Engineer: A tryptophan among several phenylalanines marks this site on our target, a chalcone isomerase domain-containing protein.

The target sequence is MNRAGRVPLRRWLWLLVLLSATASADWQASLPEARLLGSGEFSWFGFKVYHARLWGRALPLTDDSPFALELTYRRTIRRDELVQTSLDEIQRLSGSAVSPAQLKDWQAQMQRAFVDVEPGQRITGVFLPGRGVEFFVDQHLQYRVEDEAFARAFFAIWLDPRTRNPQLRAQLLGQ

The starting minibinder, 64 residues long, is QLFDDEDGSPYPPFLPPSLFDEFIDELRDLLAAGRLSEDDAEHVRDIIRFMQDQYREKLRRRRQ

Predicted complex (target, then binder):
């Protein structure tokens, strides 16, 4: 009796390619022509927290430019800390332009969008003008926030001239 | 090597509690390595003191 049940190596390689293609349901599906615009480290005196990459069509960004901000974390940070730090920066940058009711809603949205992060994990926010932001954890869509005001306030943390990290902003914007 | 105030400062807005001890320990390791000039070492010591004072002040306000 023949013990030859082998699949030819070339057919197996094509099956691997197909499996890889089905596993790539990531943020690039929402922004298929994005290219790397800039990158940098968020750090304090050599203490590194994450590596950031800005993906988009072209610089300079306009109000109508979709983009993706991809953060590769280097530290463990709890979800609640990520949410609170983001709220604090949104409030600092937005001031009285954001109501207490908006801040409460935005806190709840981020609590659904964020996860505890470990070193090597990626969180990617995809800005979609006129709609809001899609949050990905690694390669998987985690949550959509259908609120453009939130999305603009959130990405201002990195991209507004009043950011607390003007060096990272310059690096993200290719400057 | 001066640090800007963070209304444009190089300091983080608030270091999450889970990272604070790691950050201070890494700065102390930097000092202990002995590769800094005395001026740079003094700056690192000042950063450690500033961050610890800022953290104590935040805890004090929460108790009020």
């Amino acid at each position: 009796m023949n013990r030859a049940g082998r699949v030819p190596l070339r057919r197996w390689l094509w099956l691997l390619v197909l499996l890889s293609a089905t596993a790539s349901a990531d943020w690039q599906a929402s922004l298929p022509e994005a290219r790397l615009l800039g990158s940098g480290e968020f750090s304090w005196f050599g203490f590194k927290v994450y590596h950031a990459r800005l993906w988009g069509r072209a610089l300079p960004l306009t109000d109508d430019s979709p983009f993706a901000l991809e953060l590769t974390y280097r530290r463990t940070i709890r979800r609640d800390e990520l949410v609170q730090t983001s709220l604090d920066e949104i409030q600092r940058l937005s001031g009285s332009a954001v109501s207490p009711a908006q801040l409460k809603d935005w806190q709840a949205q981020m609590q659904r969008a964020f996860v505890d992060v470990e070193p090597g994990q990626r969180i990617t926010g995809v800005f979609l003008p006129g709609r809001g932001v899609e949050f990905f954890v690694d390669q998987h869509l985690q949550y959509r926030v259908e609120d453009e005001a939130f999305a603009r306030a959130f990405f201002a943390i990195w991209l507004d001239p009043r950011t607390r990290n003007p060096q990272l902003r310059a690096q993200l914007l290719g400057q | 090597q001066l640090f800007d105030d963070e209304d444009g400062s190089p300091y983080p807005p608030f270091l999450p509690p889970s990272l604070f001890d790691e950050f201070i320990d890494e700065l102390r390791d930097l000092l202990a390595a002995g590769r800094l000039s005395e001026d740079d070492a003094e700056h690192v010591r000042d950063i450690i003191r500033f961050m610890q004072d800022q953290y104590r002040e935040k805890l004090r306000r929460r108790r009020q």

How do they meet?

Analyst: All structures and effects here come from comparing computed predictions, not from measurement. The binder's Pro12, Leu15 and Phe23 rest against that tryptophan, target Trp44. On the binder's first helix, Leu19 lies against target Phe47, Val49, Arg75 and Ile77, Glu22 and Glu26 form salt bridges with Arg75, and Ser18 hydrogen-bonds to target Glu81.

Engineer: How does a candidate with P12Y, S18K and E26Y compare with the start?

Analyst: It probably matches the start, which remains the incumbent. Binder Tyr12 meets target Trp44 as the proline does, while Lys18 gives up the hydrogen bonds to target Glu81. Binder Tyr26 trades its salt bridge for packing along target Phe45 to Phe47 and a hydrogen bond to the Phe45 backbone. The pose shifts, and gains may offset losses.

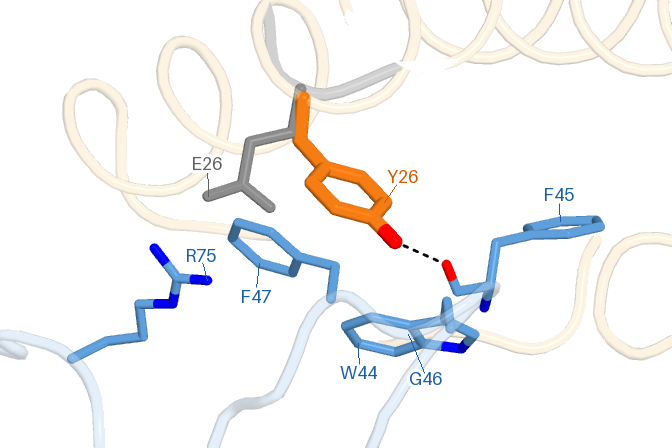
E26Y is shown with the old side chain gray, the new one orange, and target residues including Phe45, Phe47 and Arg75 blue. In every panel, a dashed line is a polar contact in that particular model; the text counts only contacts that most of the models share.

Engineer: Predict the consequence of S9D for target engagement.

Analyst: Probably no change, so the incumbent stays. Ser9, in the binder's opening loop, only grazes target Arg164. The candidate cannot be placed reliably, so whether aspartate pairs with that arginine is unknown.

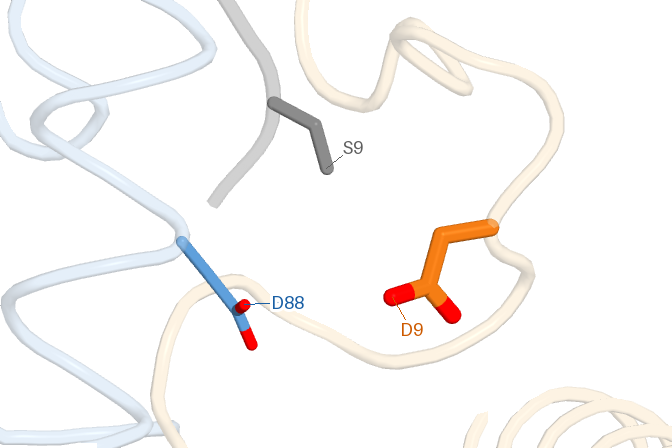
S9D is overlaid on the earlier pose, with target Asp88.

Engineer: Does a candidate with D4E, S9G and F14N retain, exceed or fall short of the incumbent's binding?

Analyst: It is predicted to exceed it, and becomes the incumbent. In the binder's loop, Phe14 only brushes target Thr85, whereas Asn14 settles against target Arg164. Binder Glu4 just reaches target Gln167, and Gly9 loses a faint contact. A small polar residue may suit the charged surroundings of position 14, but no single change can take the credit.

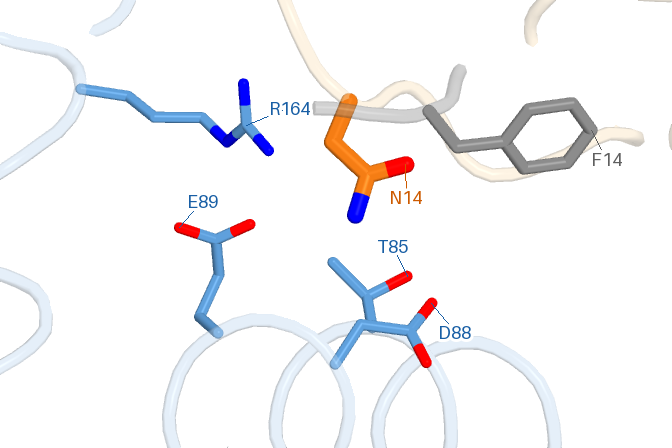
F14N appears with target Thr85, Asp88, Glu89 and Arg164.

Engineer: What's the verdict on F3I, P10L and P13Y?

Analyst: Neutral, with predicted binding unchanged, so none is kept. Binder position 3 lets go of target Trp44 and Phe45, and position 10 still only skims Trp44. Binder Tyr13 leaves the proline's place against target Phe42 and Trp44 to hydrogen-bond with Arg164, perhaps compensating for lost nonpolar packing.

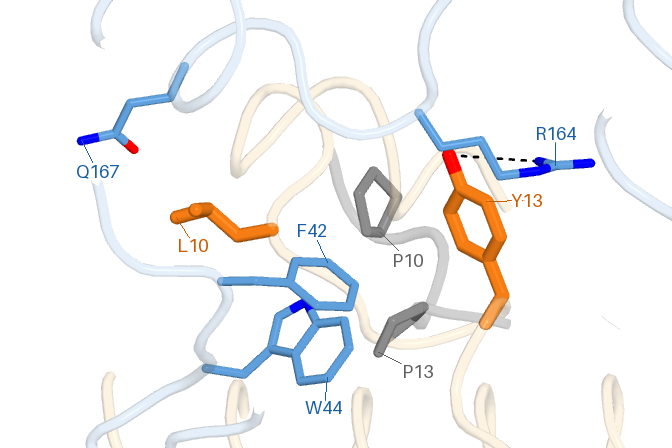
P13Y and P10L are drawn with target Phe42, Trp44 and Arg164.

Engineer: If I drop the candidate with G8Y, F23M and R62S, do I miss a better binder?

Analyst: No, it is expected to bind about the same. Binder Tyr8 reaches target Trp44 and Phe45, where glycine has no lasting contact, but binder Met23 keeps target Phe47 and loses Trp44. Binder Ser62 sheds slight contacts with target Gln84 and Asp88. Aromatic packing seems to be relocated without net gain.

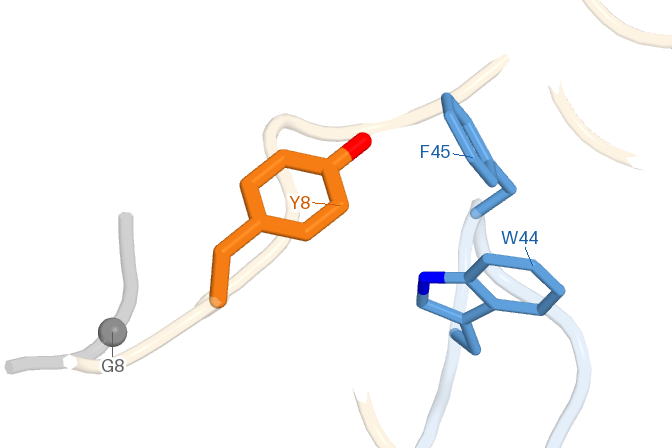
G8Y is shown with target Trp44 and Phe45.

Engineer: Evaluate P13I, N14H and E22Y against the incumbent.

Analyst: That candidate probably underperforms it by a wide margin. It replaces the binder's proline against target Phe42 and Trp44, its asparagine against Arg164, and its glutamate paired with Arg75. Tyrosine cannot supply that charge, but without a dependable pose the cause stays open.

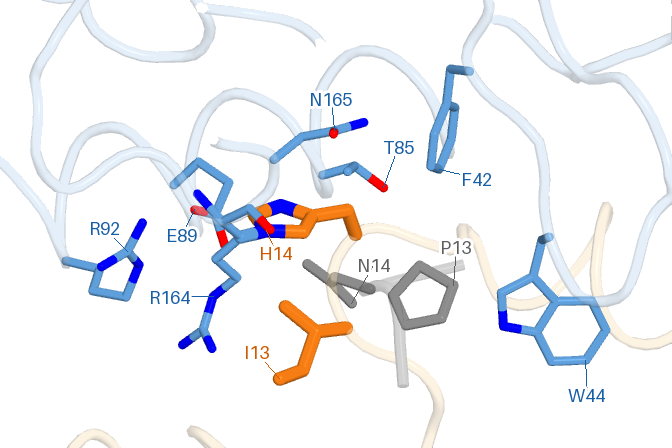
N14H and P13I appear with target residues including Phe42, Trp44 and Arg164.

Engineer: What do N14K, L19E and E26Y do to engagement?

Analyst: They probably weaken it greatly. No trustworthy pose emerges, so I can only infer why. Binder Leu19 nestles among target Val49, Arg75 and Ile77, a largely nonpolar spot where burying glutamate could be costly. Binder Lys14 may also repel target Arg164, and Tyr26 removes a partner for target Arg75.

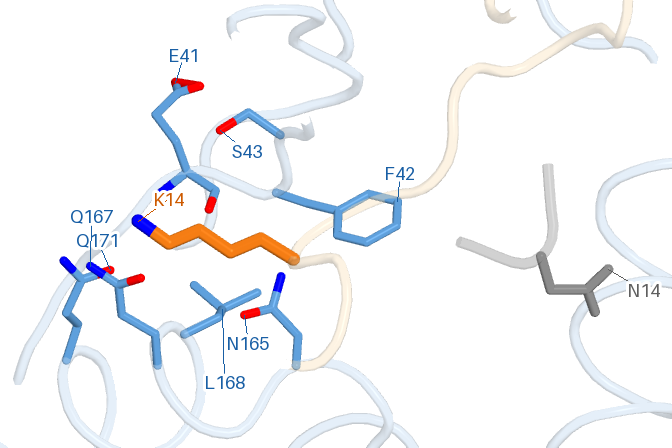
N14K is overlaid on the earlier pose, with target residues including Phe42, Asn165 and Gln167.

Engineer: With E4L, D7E and L19G, does binding exceed, match or fall short of the incumbent's?

Analyst: It is predicted to fall far short. Binder positions 4 and 7 have little or no contact to lose, whereas glycine at 19 removes the side chain lying on target Val49 and Ile77 and may loosen the helix. That makes L19G the likeliest cause, though the candidate's placement is uncertain.

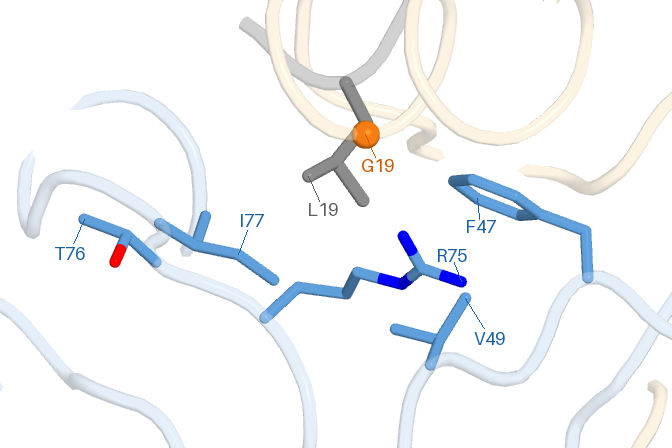
L19G is overlaid on the earlier pose, with target residues including Val49, Arg75 and Ile77.

Engineer: What's the verdict on G8Q, G9D and L27A?

Analyst: Favourable: modelled binding improves, and all three carry forward. Their own contacts explain little. Binder Gln8 stays free, Asp9 now grazes target Arg164, and position 27 shifts a faint contact from target Phe45 to Phe47. The benefit may be indirect, since binder Leu2, Glu22 and Phe23 gain packing against target Gly46, Arg75 and Val49, respectively.

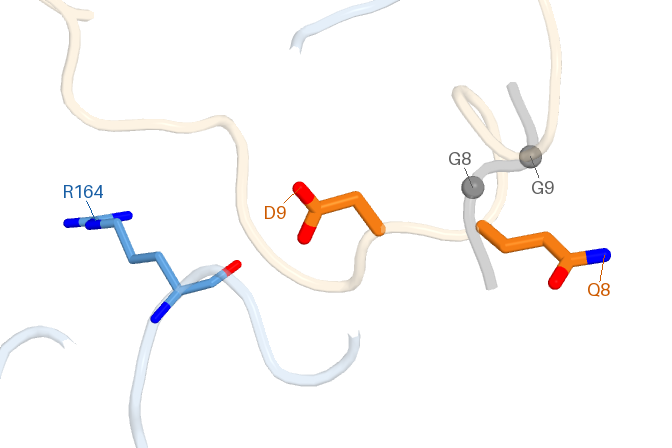
G8Q and G9D appear with target Arg164, the old binder overlaid on the new pose.

Engineer: Would dropping the candidate with P10R, P13R and F20Y mean missing a better binder?

Analyst: No, predicted binding declines sharply. Binder Arg13 keeps target Trp44 and hydrogen-bonds to the Arg164 backbone, but loses the proline's contact with Phe42. Binder position 10 remains free, and Tyr20 comes off Trp44. On the binder's second helix, Met51 loses target Phe45 and Phe47, and Gln54 loses Trp44, suggesting a wider disturbance of the aromatic patch.

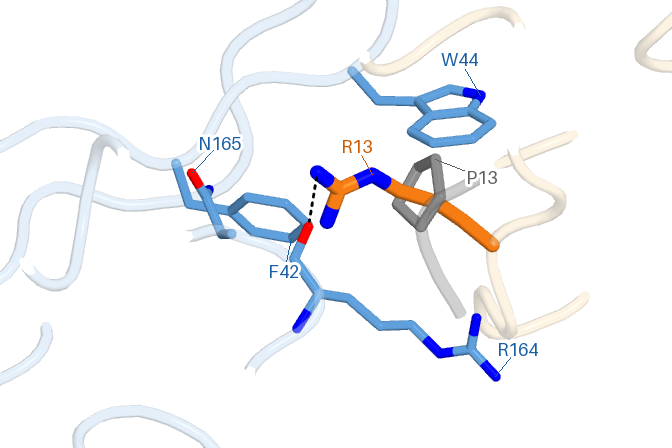
P13R is drawn with target Phe42, Trp44, Arg164 and Asn165.

Engineer: How do Q1N, D5Y and L19W compare with the incumbent?

Analyst: Together they probably underperform it badly. Contacts at binder positions 1 and 5 are unchanged. Binder Trp19 keeps the leucine's partners and adds target Tyr73 and a hydrogen bond to the Thr76 backbone, yet the packing recently gained by binder Leu2, Glu22 and Phe23 disappears. The bulky ring may push its neighbours out of position.

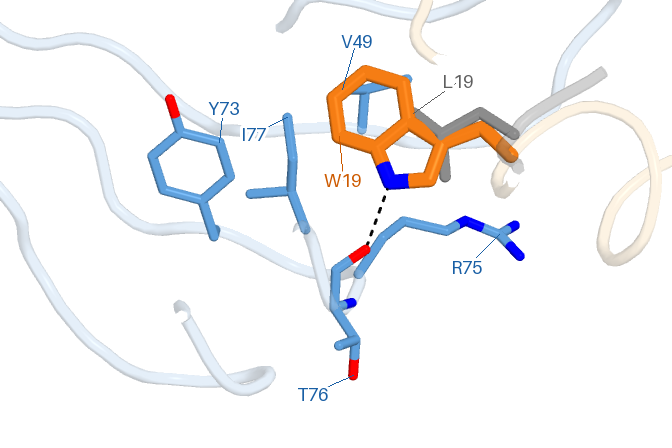
L19W is shown with target Val49, Tyr73, Arg75, Thr76 and Ile77.

Engineer: Predict the effect of P12D, P13V and M51Y on engagement.

Analyst: Probably weaker engagement. Binder Asp12 swaps a backbone hydrogen bond with target Arg164 for a salt bridge, and Val13 holds target Trp44 but not Phe42. Binder Tyr51 loses the methionine's contacts with target Trp44, Phe45 and Phe47, and binder Phe50 and Gln54 detach too. That lost packing plausibly outweighs the new charge pair.

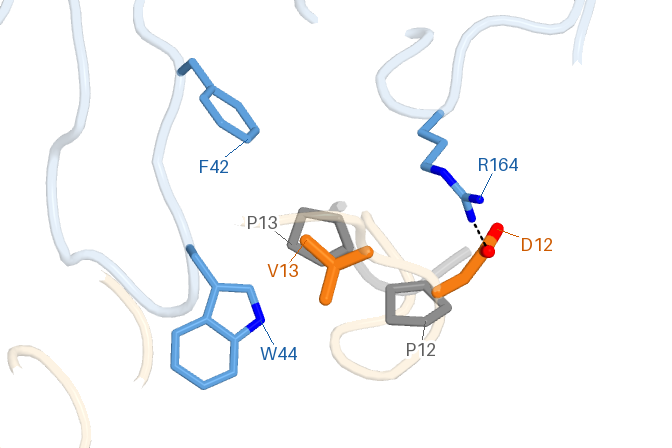
P13V and P12D appear with target Phe42, Trp44 and Arg164.

Engineer: Does M51L alone retain, exceed or fall short of the incumbent's binding?

Analyst: It falls short in the prediction. Binder Leu51 reaches target Trp44 but no longer Phe45 or Phe47, and binder Phe23 and Gln54 also lose packing. Methionine's flexible, unbranched chain seems to fit among these rings better than branched leucine or bulky tyrosine.

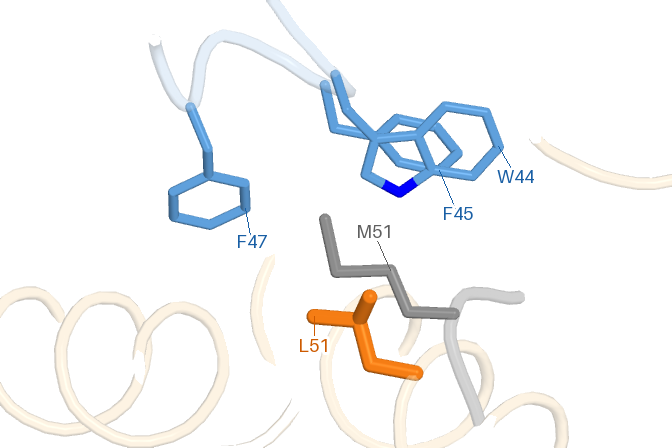
M51L is drawn with target Trp44, Phe45 and Phe47.

Engineer: What's the verdict on P10R, Y11R and F20Y?

Analyst: Favourable: predicted binding improves, making this the incumbent. Binder Tyr11 only brushes target Arg164, whereas Arg11 hydrogen-bonds to its backbone and lies against target Pro166. Binder position 10, previously free, meets target Phe45, and Tyr20 keeps target Trp44. Binder Gln8 and Asp9 gain hydrogen bonds, although Pro13 loses target Phe42. P10R and F20Y also occur in the much poorer candidate with P13R, so the difference lies in placing arginine at 11, keeping proline at 13, or both.

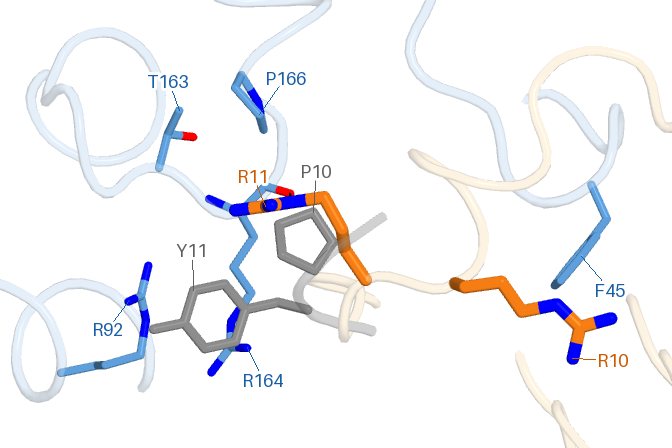
Y11R and P10R appear with target residues including Phe45, Arg164 and Pro166.

Engineer: If I leave out the candidate with R10Q, L19P and E22D, do I miss a better binder?

Analyst: No, expected binding drops steeply, and the pose is unresolved. Proline may distort the binder's first helix while removing leucine's fit against target Val49 and Ile77. The shorter binder Asp22 might struggle to reach target Arg75, and Gln10 replaces the arginine resting on target Phe45.

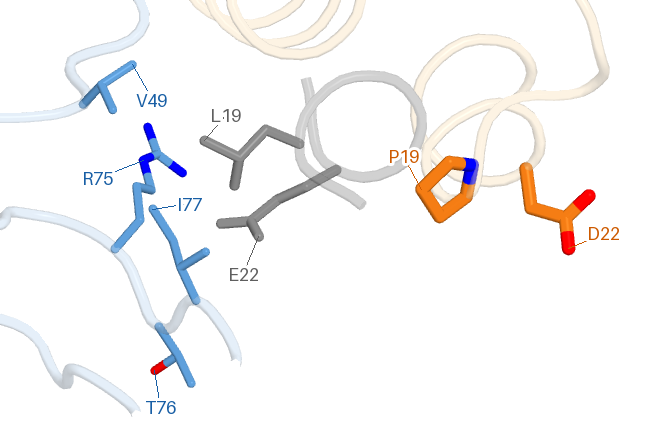
L19P and E22D are overlaid on the earlier pose, with target Val49, Arg75 and Ile77.

Engineer: Evaluate D9N, R11Y and A27I against the incumbent.

Analyst: The candidate probably underperforms it by a long way. Binder Asn9 still touches target Phe45 but loses the hydrogen bonds to Trp44 and Phe45. Binder Tyr11 lies against target Arg164 and Pro166 without arginine's bond to the backbone, while position 27 keeps target Phe47. Binder Gln8 and Arg10 also disengage, suggesting that the loop's contacts depend on one another.

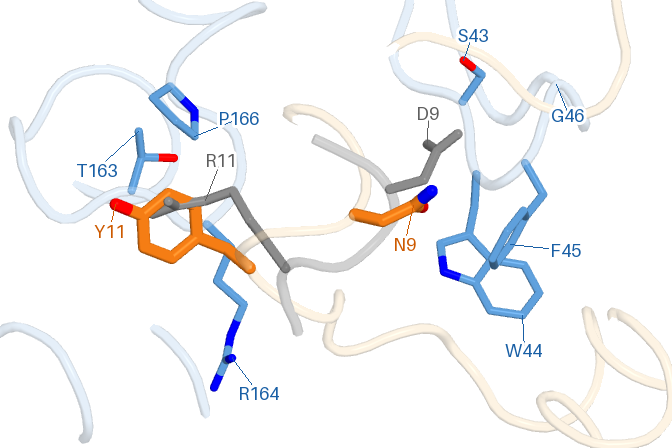
D9N and R11Y are shown with target residues including Trp44, Phe45, Arg164 and Pro166.

Engineer: What does D40K do to engagement?

Analyst: It probably strengthens it, and the change is kept. Position 40, on the binder's second helix, has no lasting target contact as either residue, so direct contacts don't explain this. Elsewhere, binder Phe3 and Glu4 gain backbone-to-backbone hydrogen bonds with target Phe45, while Leu2, Pro17 and Ala27 of the binder lose some packing. The charge reversal may alter how the loop settles.

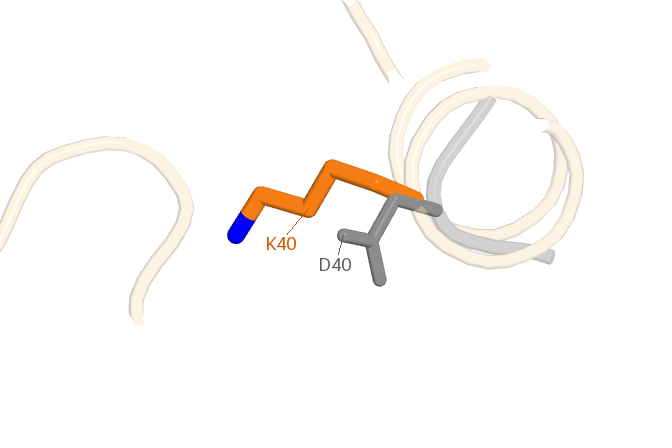
D40K is shown with no target residue near enough to draw.

Engineer: Which design is best overall?

Analyst: The one carrying D4E, G8Q, S9D, P10R, Y11R, F14N, F20Y, L27A and D40K. It is predicted to bind far better than the start, with a confidently modelled interface.

Its sequence is QLFEDEDQDRRPPNLPPSLYDEFIDEARDLLAAGRLSEDKAEHVRDIIRFMQDQYREKLRRRRQ

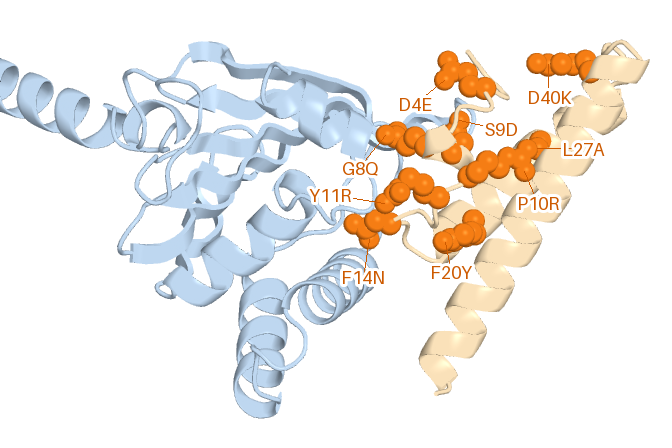
The whole final complex shows the target pale blue, the binder pale orange, and side chains that differ from the start as orange spheres.

Engineer: So what does this target want from a binder?

Analyst: The predictions favor nonpolar and aromatic cover for target Trp44, Phe45 and Phe47, supplied by binder Pro13, Leu15, Tyr20, Phe23, Ile47, Phe50 and Met51. A single change supports methionine at 51, while most other preferences are inferred from grouped changes. On the binder's first helix, the favored design keeps leucine at 19 against target Val49 and Ile77, glutamates at 22 and 26 for target Arg75, and serine at 18 for target Glu81. In its loop, Asp9 and Arg11 hydrogen-bond to the target backbone at Phe45 and Arg164.

The predictions argue against leucine or tyrosine at binder position 51, and against replacing Asp9 and Arg11 together. Every candidate with glutamate, glycine, tryptophan or proline at 19 fares far worse, and none that replaces binder Pro13 improves. They favor new polar contacts where the packing around the target's aromatic rings largely survives.